# Side-chain replacements in a minibinder against ribosomal protein uS5

A phenylalanine in an otherwise polar N-terminal loop distinguishes this site on the target, bacterial small ribosomal subunit protein uS5. The site also includes hydrophobic strand residues and charged helices.

Target sequence: MMRKNFENEKSSFREELLQIKRVSKKTKGGNSISFTALMIVGDSNMGVGIGKGRALDVKSAIKKAVVIARKNIVKIELTEGTIPHEVSAKFKSVKVLLRPAPKGAGIIAGGAVRPIAEIVGIKNLSAKIIGSSNKEVCANATLMALKKLVSVDKLKGKAK

Starting 68-residue binder: SFFRAALLFLVRNVDDELQPLKDRLIQEDREGRIPVAEELIRRFRKDPERNAEYIPVAEEMLRELRSQ

All structures and binding outcomes are computed, not measured. Initially, binder helix 1 places Phe2 against target Lys59 and Ile62, Phe9 against target Leu17 and Leu18, and Arg12 by target Glu16 and Glu118. Binder helix 4 meets target Ile20, Phe35, Val58 and Lys59. Each variant is made from, and compared with, the best design so far, called the reference.

## F9L/E53L

For this binder, F9L/E53L is predicted to hinder binding. In the reference, binder Phe9 covers target Leu17 and Leu18, while binder Glu53 hydrogen-bonds to the backbone of target Ile20, which a leucine side chain cannot do. The variant cannot be placed reliably, and neither replacement can be singled out.

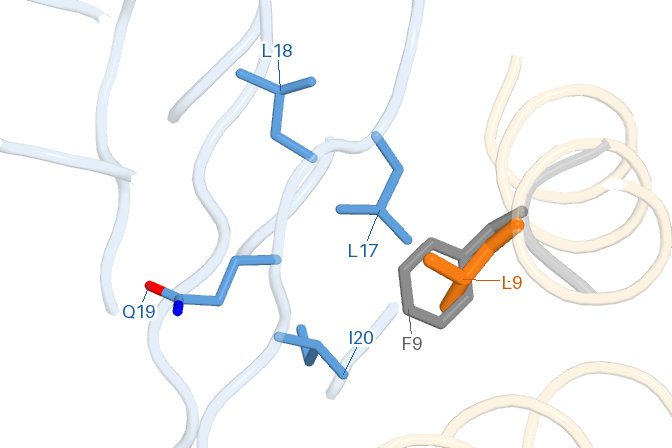
F9L overlaid on the reference pose, with the old side chain gray, the new one orange, and target Leu17 to Ile20 blue. In every panel, a dashed line is a polar contact in that particular model; the text follows the consensus of the predictions, so the two can differ.

## F9L/E60N

Against the target, the F9L/E60N variant is predicted to perform worse than the reference. It removes the same aromatic ring and shortens binder Glu60, which rests against target Val58 and Lys59. Again no dependable pose emerges, making the shared F9L a suspect, though an unproven one.

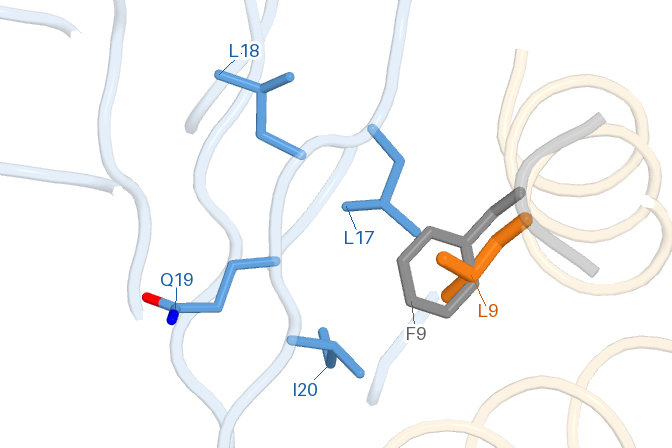
F9L overlaid on the reference pose beside target Leu17, Leu18, Gln19 and Ile20.

## L7A

The predicted effect of L7A on binding is an improvement. Binder Leu7, in helix 1, has no stable target contact, whereas Ala7 meets target Phe6. The smaller side chain may leave room for that ring to settle against the helix. L7A is carried forward.

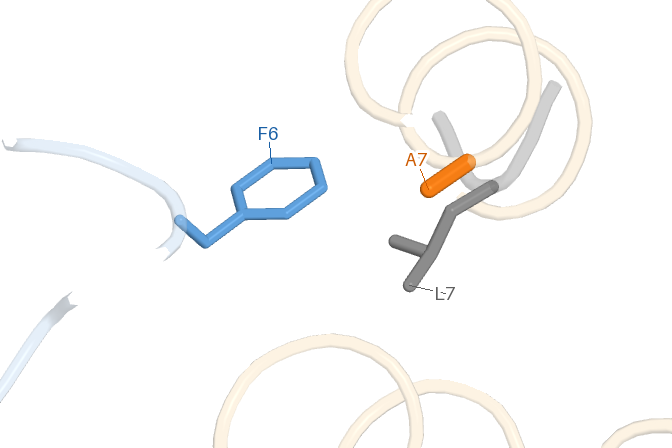
L7A beside target Phe6.

## E53W

For this binder, E53W is predicted to hinder binding severely. Binder Glu53 lies along target Gln19 and Ile20, hydrogen-bonds to the latter's backbone and forms a salt bridge with target Lys135. The variant's pose is uncertain, but a bulky, uncharged indole probably cannot replace these polar interactions.

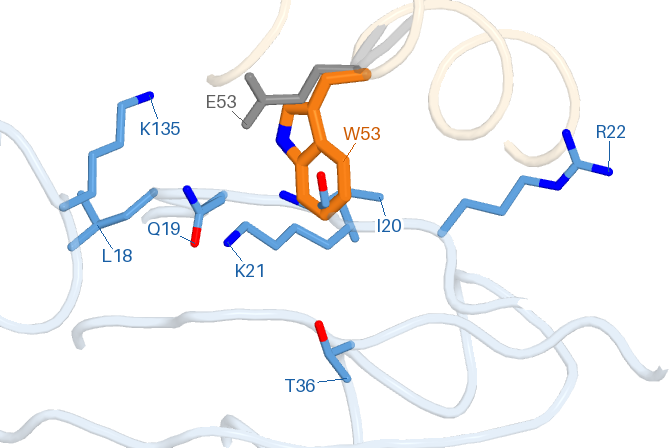
E53W overlaid on the reference pose near target Gln19, Ile20 and Lys135.

## E28A/E64D

The E28A/E64D variant is predicted to perform better than the reference. Binder loop position 28 stays off the interface, and Asp64 in helix 4 preserves the salt bridge to target Lys59. Binder Arg4 gains a salt bridge to target Glu9. Both replacements are kept, their separate contributions unknown.

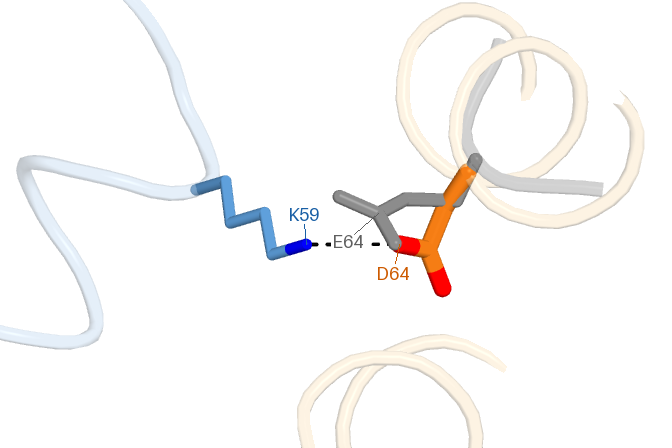
E64D beside target Lys59.

## Q27H

The computed effect of Q27H on binding is neutral. In binder helix 2, Gln27 grazes target Asn5, and histidine merely brushes target Met2 and Arg3, consistent with a peripheral position. Binder Arg4 loses its packing against target Glu9. The reference stands.

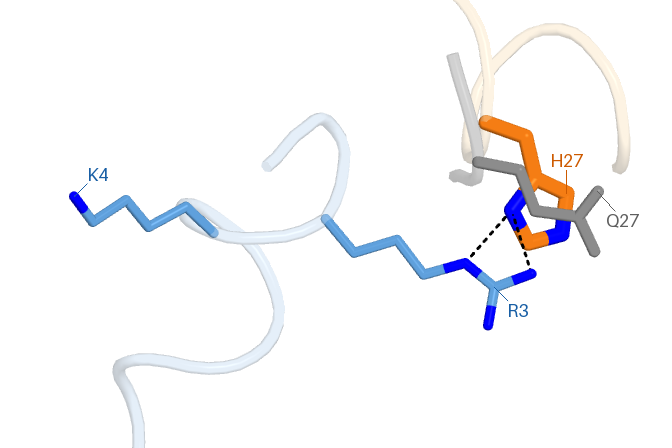
Q27H near target Arg3 and Lys4.

## L8N/L40F

For this binder, L8N/L40F is predicted to help binding. Binder position 8 trades packing against target Phe6 for a marginal contact with target Glu16, while position 40 in binder helix 3 remains off the interface. Binder Arg12 gains contact with target Pro115, and binder Arg4 stops packing against target Glu9. These contacts do not clearly explain the gain. Both replacements are kept.

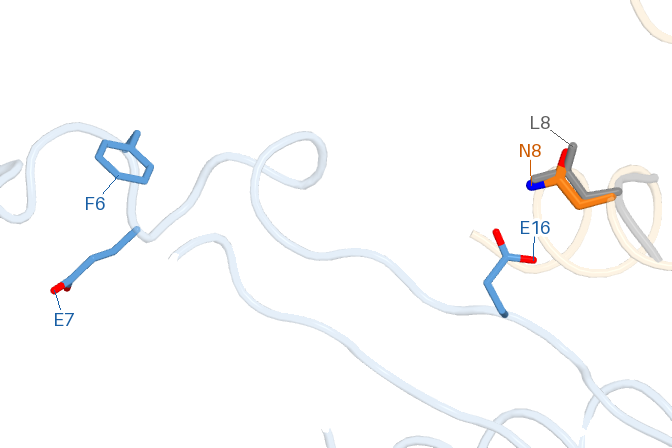
L8N near target Phe6, Glu7 and Glu16.

## E60D/D64E

Against the target, the E60D/D64E variant is predicted to perform far worse than the reference. Binder Asp60 gains hydrogen bonds to the backbone of target Val58 and Lys59, but loses packing against that lysine and remains near the like-charged target Asp57. Binder Glu64 retains its salt bridge. The shorter acid at 60 may fit poorly, although the reversal at 64 could contribute.

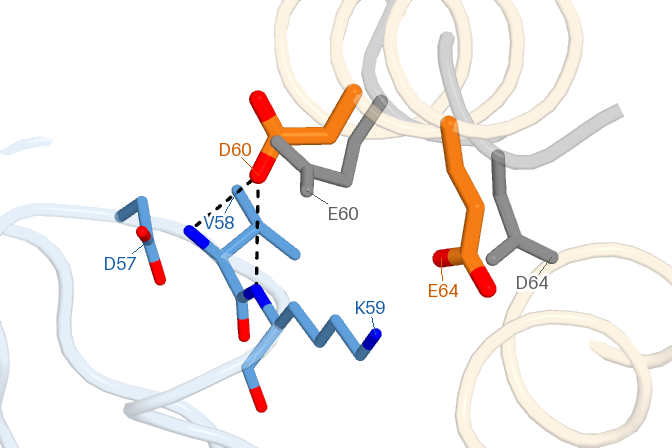
E60D/D64E beside target Asp57, Val58 and Lys59.

## A5I

The predicted effect of A5I, judged against the reference, is an improvement. Binder Ala5 scarcely reaches target Leu17, whereas isoleucine nestles against target Glu15, Met39 and Ile62. Its branched hydrocarbon plausibly fills a largely hydrophobic space beneath binder helix 1. A5I is carried forward.

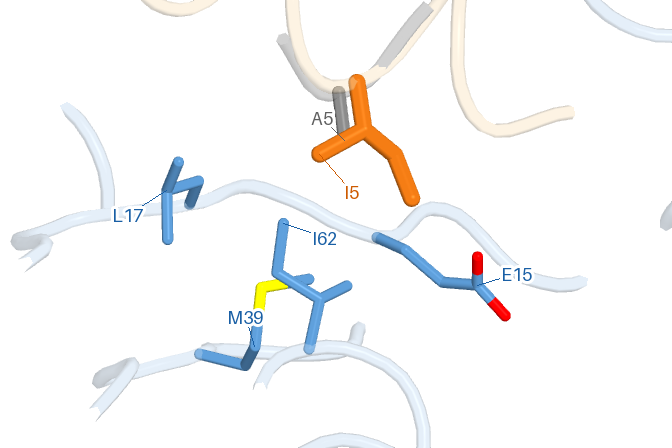
A5I among target Glu15, Leu17, Met39 and Ile62.

## I26E

For this binder, I26E is predicted to be binding-neutral. Either side chain at this helix 2 position contacts target Phe6, so glutamate's methylenes may stand in for isoleucine. Binder Arg12 gains a salt bridge to target Glu16 without net benefit. Ile26 stays.

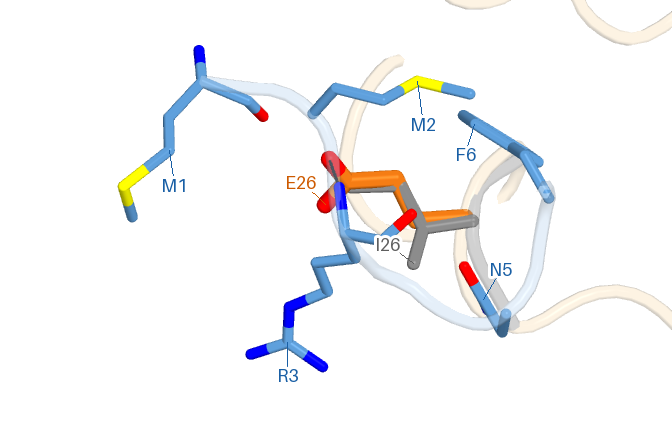
I26E near target Arg3, Asn5 and Phe6.

## I5Y

The I5Y variant is predicted to perform far worse than the reference. Binder Tyr5 keeps isoleucine's partners and adds a hydrogen bond to target Glu15, but binder Glu53 loses its hold on target Ile20. The larger ring may wedge the surfaces apart, gaining locally at the expense of helix 4.

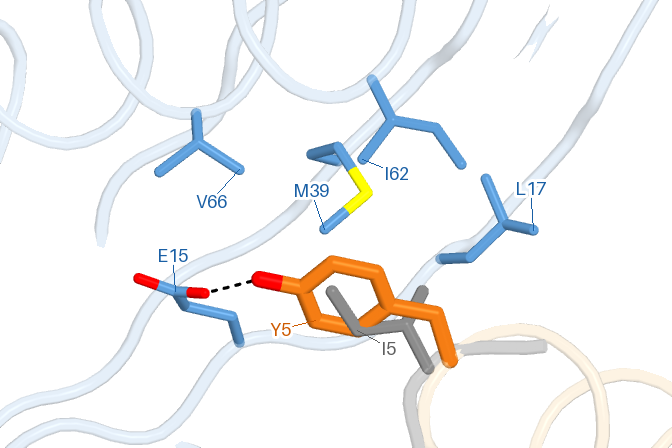
I5Y among target Glu15, Leu17, Met39, Ile62 and Val66.

## A7V

The modelled effect of A7V on binding is a reduction. Binder Val7 loses alanine's contact with target Phe6. Leucine also lacks this contact, suggesting that the ring needs the space left by a very small side chain.

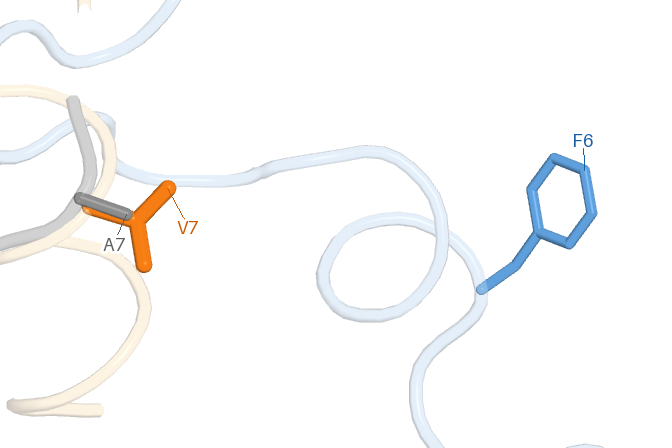
A7V beside target Phe6.

## F9S

For this binder, F9S is predicted to hinder binding. Serine still touches target Leu17 but offers much less nonpolar surface. Binder Glu53 also exchanges its contacts with target Ile20 for a hydrogen bond to target Gln19. The ring may therefore help seat the binder along this strand, consistent with both F9L variants.

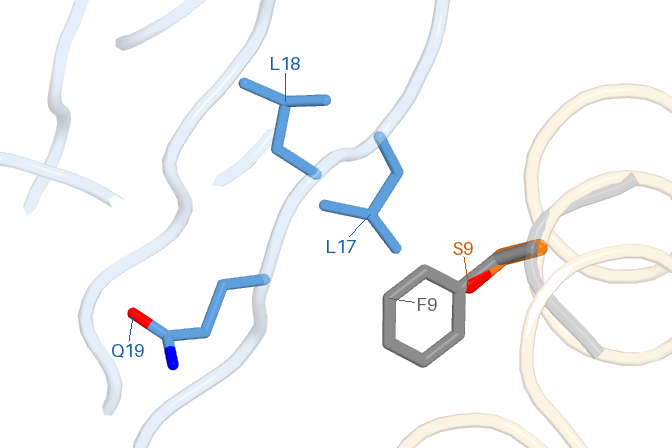
F9S beside target Leu17, Leu18 and Gln19.

## D16P/I26E

Against the target, the D16P/I26E variant is predicted to perform worse than the reference. Binder loop position 16 has no lasting target contact before or after, yet the pose shifts, and binder residues 3, 4 and 26 lose target Phe6. Since I26E alone is neutral, proline is the likelier cause, perhaps through constraining the loop.

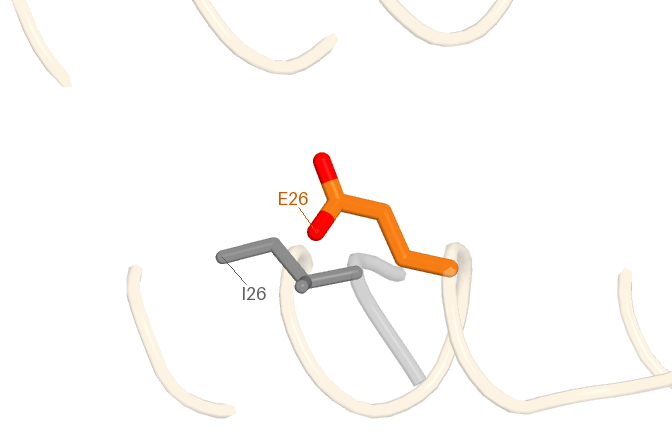
I26E with the old binder overlaid on the new pose and no target residue close enough to draw.

## I26E/Q27H

The predicted effect of I26E/Q27H on binding is neutral. Binder Glu26 maintains contact with target Phe6, and binder position 27 engages nothing steadily in either form. Binder Arg4 loses target Glu7 at no evident cost. Neither replacement is kept.

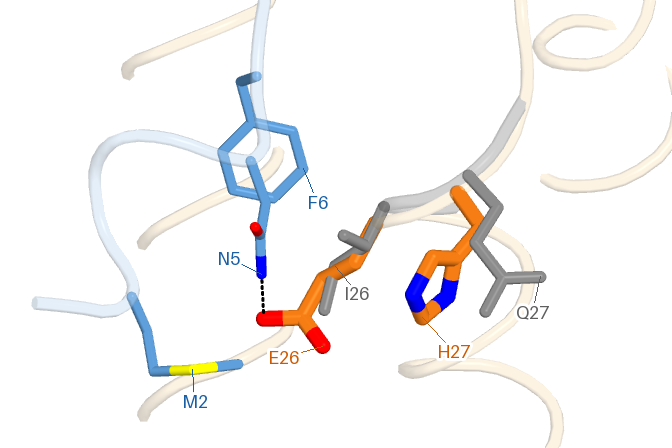
I26E/Q27H near target Met2, Asn5 and Phe6.

## E60Q

For this binder, E60Q is expected to be binding-neutral. The amide removes a negative charge beside target Asp57 and still meets target Lys59, but loses target Val58. Reduced repulsion and lost packing may cancel. Binder Glu60 stays.

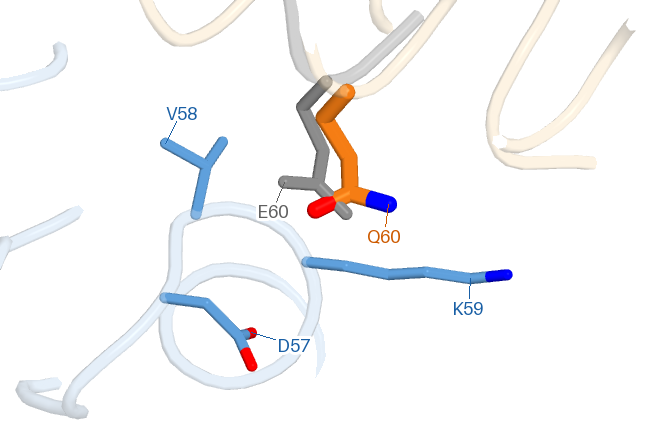
E60Q beside target Asp57, Val58 and Lys59.

## N8Q

The N8Q variant is predicted to perform on par with the reference. Binder Asn8 only skims target Phe6 and Glu16, whereas the longer glutamine rests against that ring. Binder Arg12 also pairs with target Glu16. These additions bring no clear gain, and the reference stands.

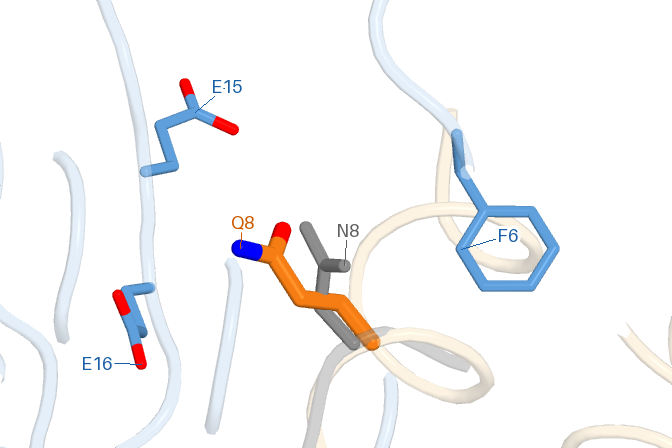
N8Q near target Phe6, Glu15 and Glu16.

## I26E/I41L

The computed effect of I26E/I41L on binding is neutral. Binder Glu26 again preserves contact with target Phe6, and the conservative change in binder helix 3 lies off the interface. Binder Arg12 gains its salt bridge to target Glu16, but neither replacement is kept.

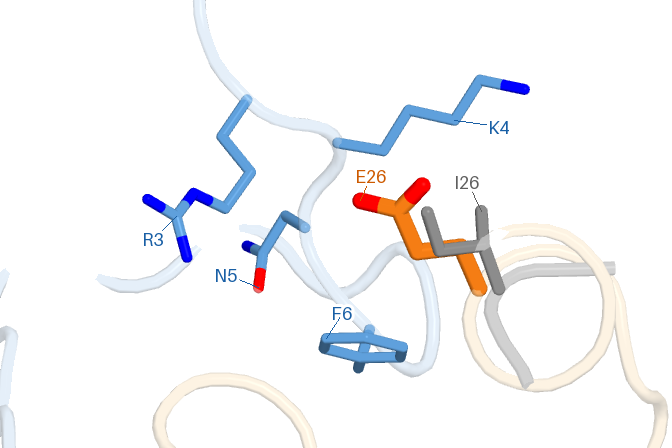
I26E near target Arg3, Lys4, Asn5 and Phe6.

## The resulting design and the target's preferences

The best design carries A5I/L7A/L8N/E28A/L40F/E64D. It has a confidently modelled interface and is predicted to bind far better than the starting binder.

Final sequence: SFFRIAANFLVRNVDDELQPLKDRLIQADREGRIPVAEEFIRRFRKDPERNAEYIPVAEEMLRDLRSQ

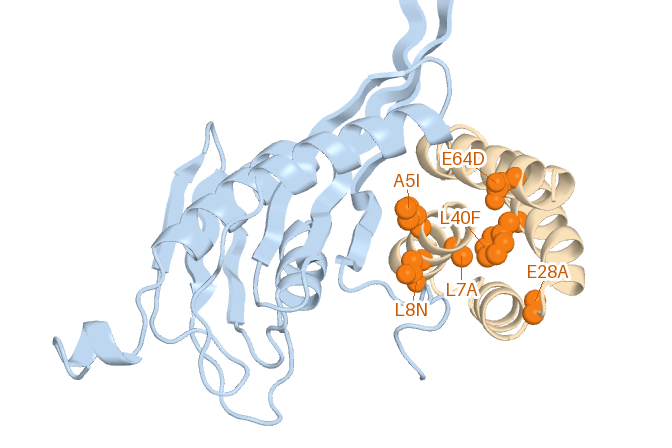
The final complex, with the target pale blue, the binder pale orange and side chains that differ from the start as orange spheres.

In binder helix 1, the predictions favor a medium-sized aliphatic side chain at position 5 against target Met39 and Ile62, and phenylalanine at 9 over target Leu17. They favor alanine at binder position 7, which surrounds target Phe6 together with binder Phe3, Arg4, Val11, Leu25 and Ile26. Binder Phe2 and Arg12, both unvaried, engage target Ile62 and Glu118 respectively. Binder position 8 accepts either amide, and 26 tolerates glutamate.

In binder helix 4, the predictions favor Glu53 at the backbone of target Ile20, with glutamate or glutamine at 60 and an acid at 64, tentatively aspartate, beside target Lys59. They argue against bulky aromatics at binder positions 5 and 53, enlarging 7 and shrinking 9. Proline at 16 and aspartate at 60 also appear unfavorable, although each occurs only in a paired replacement.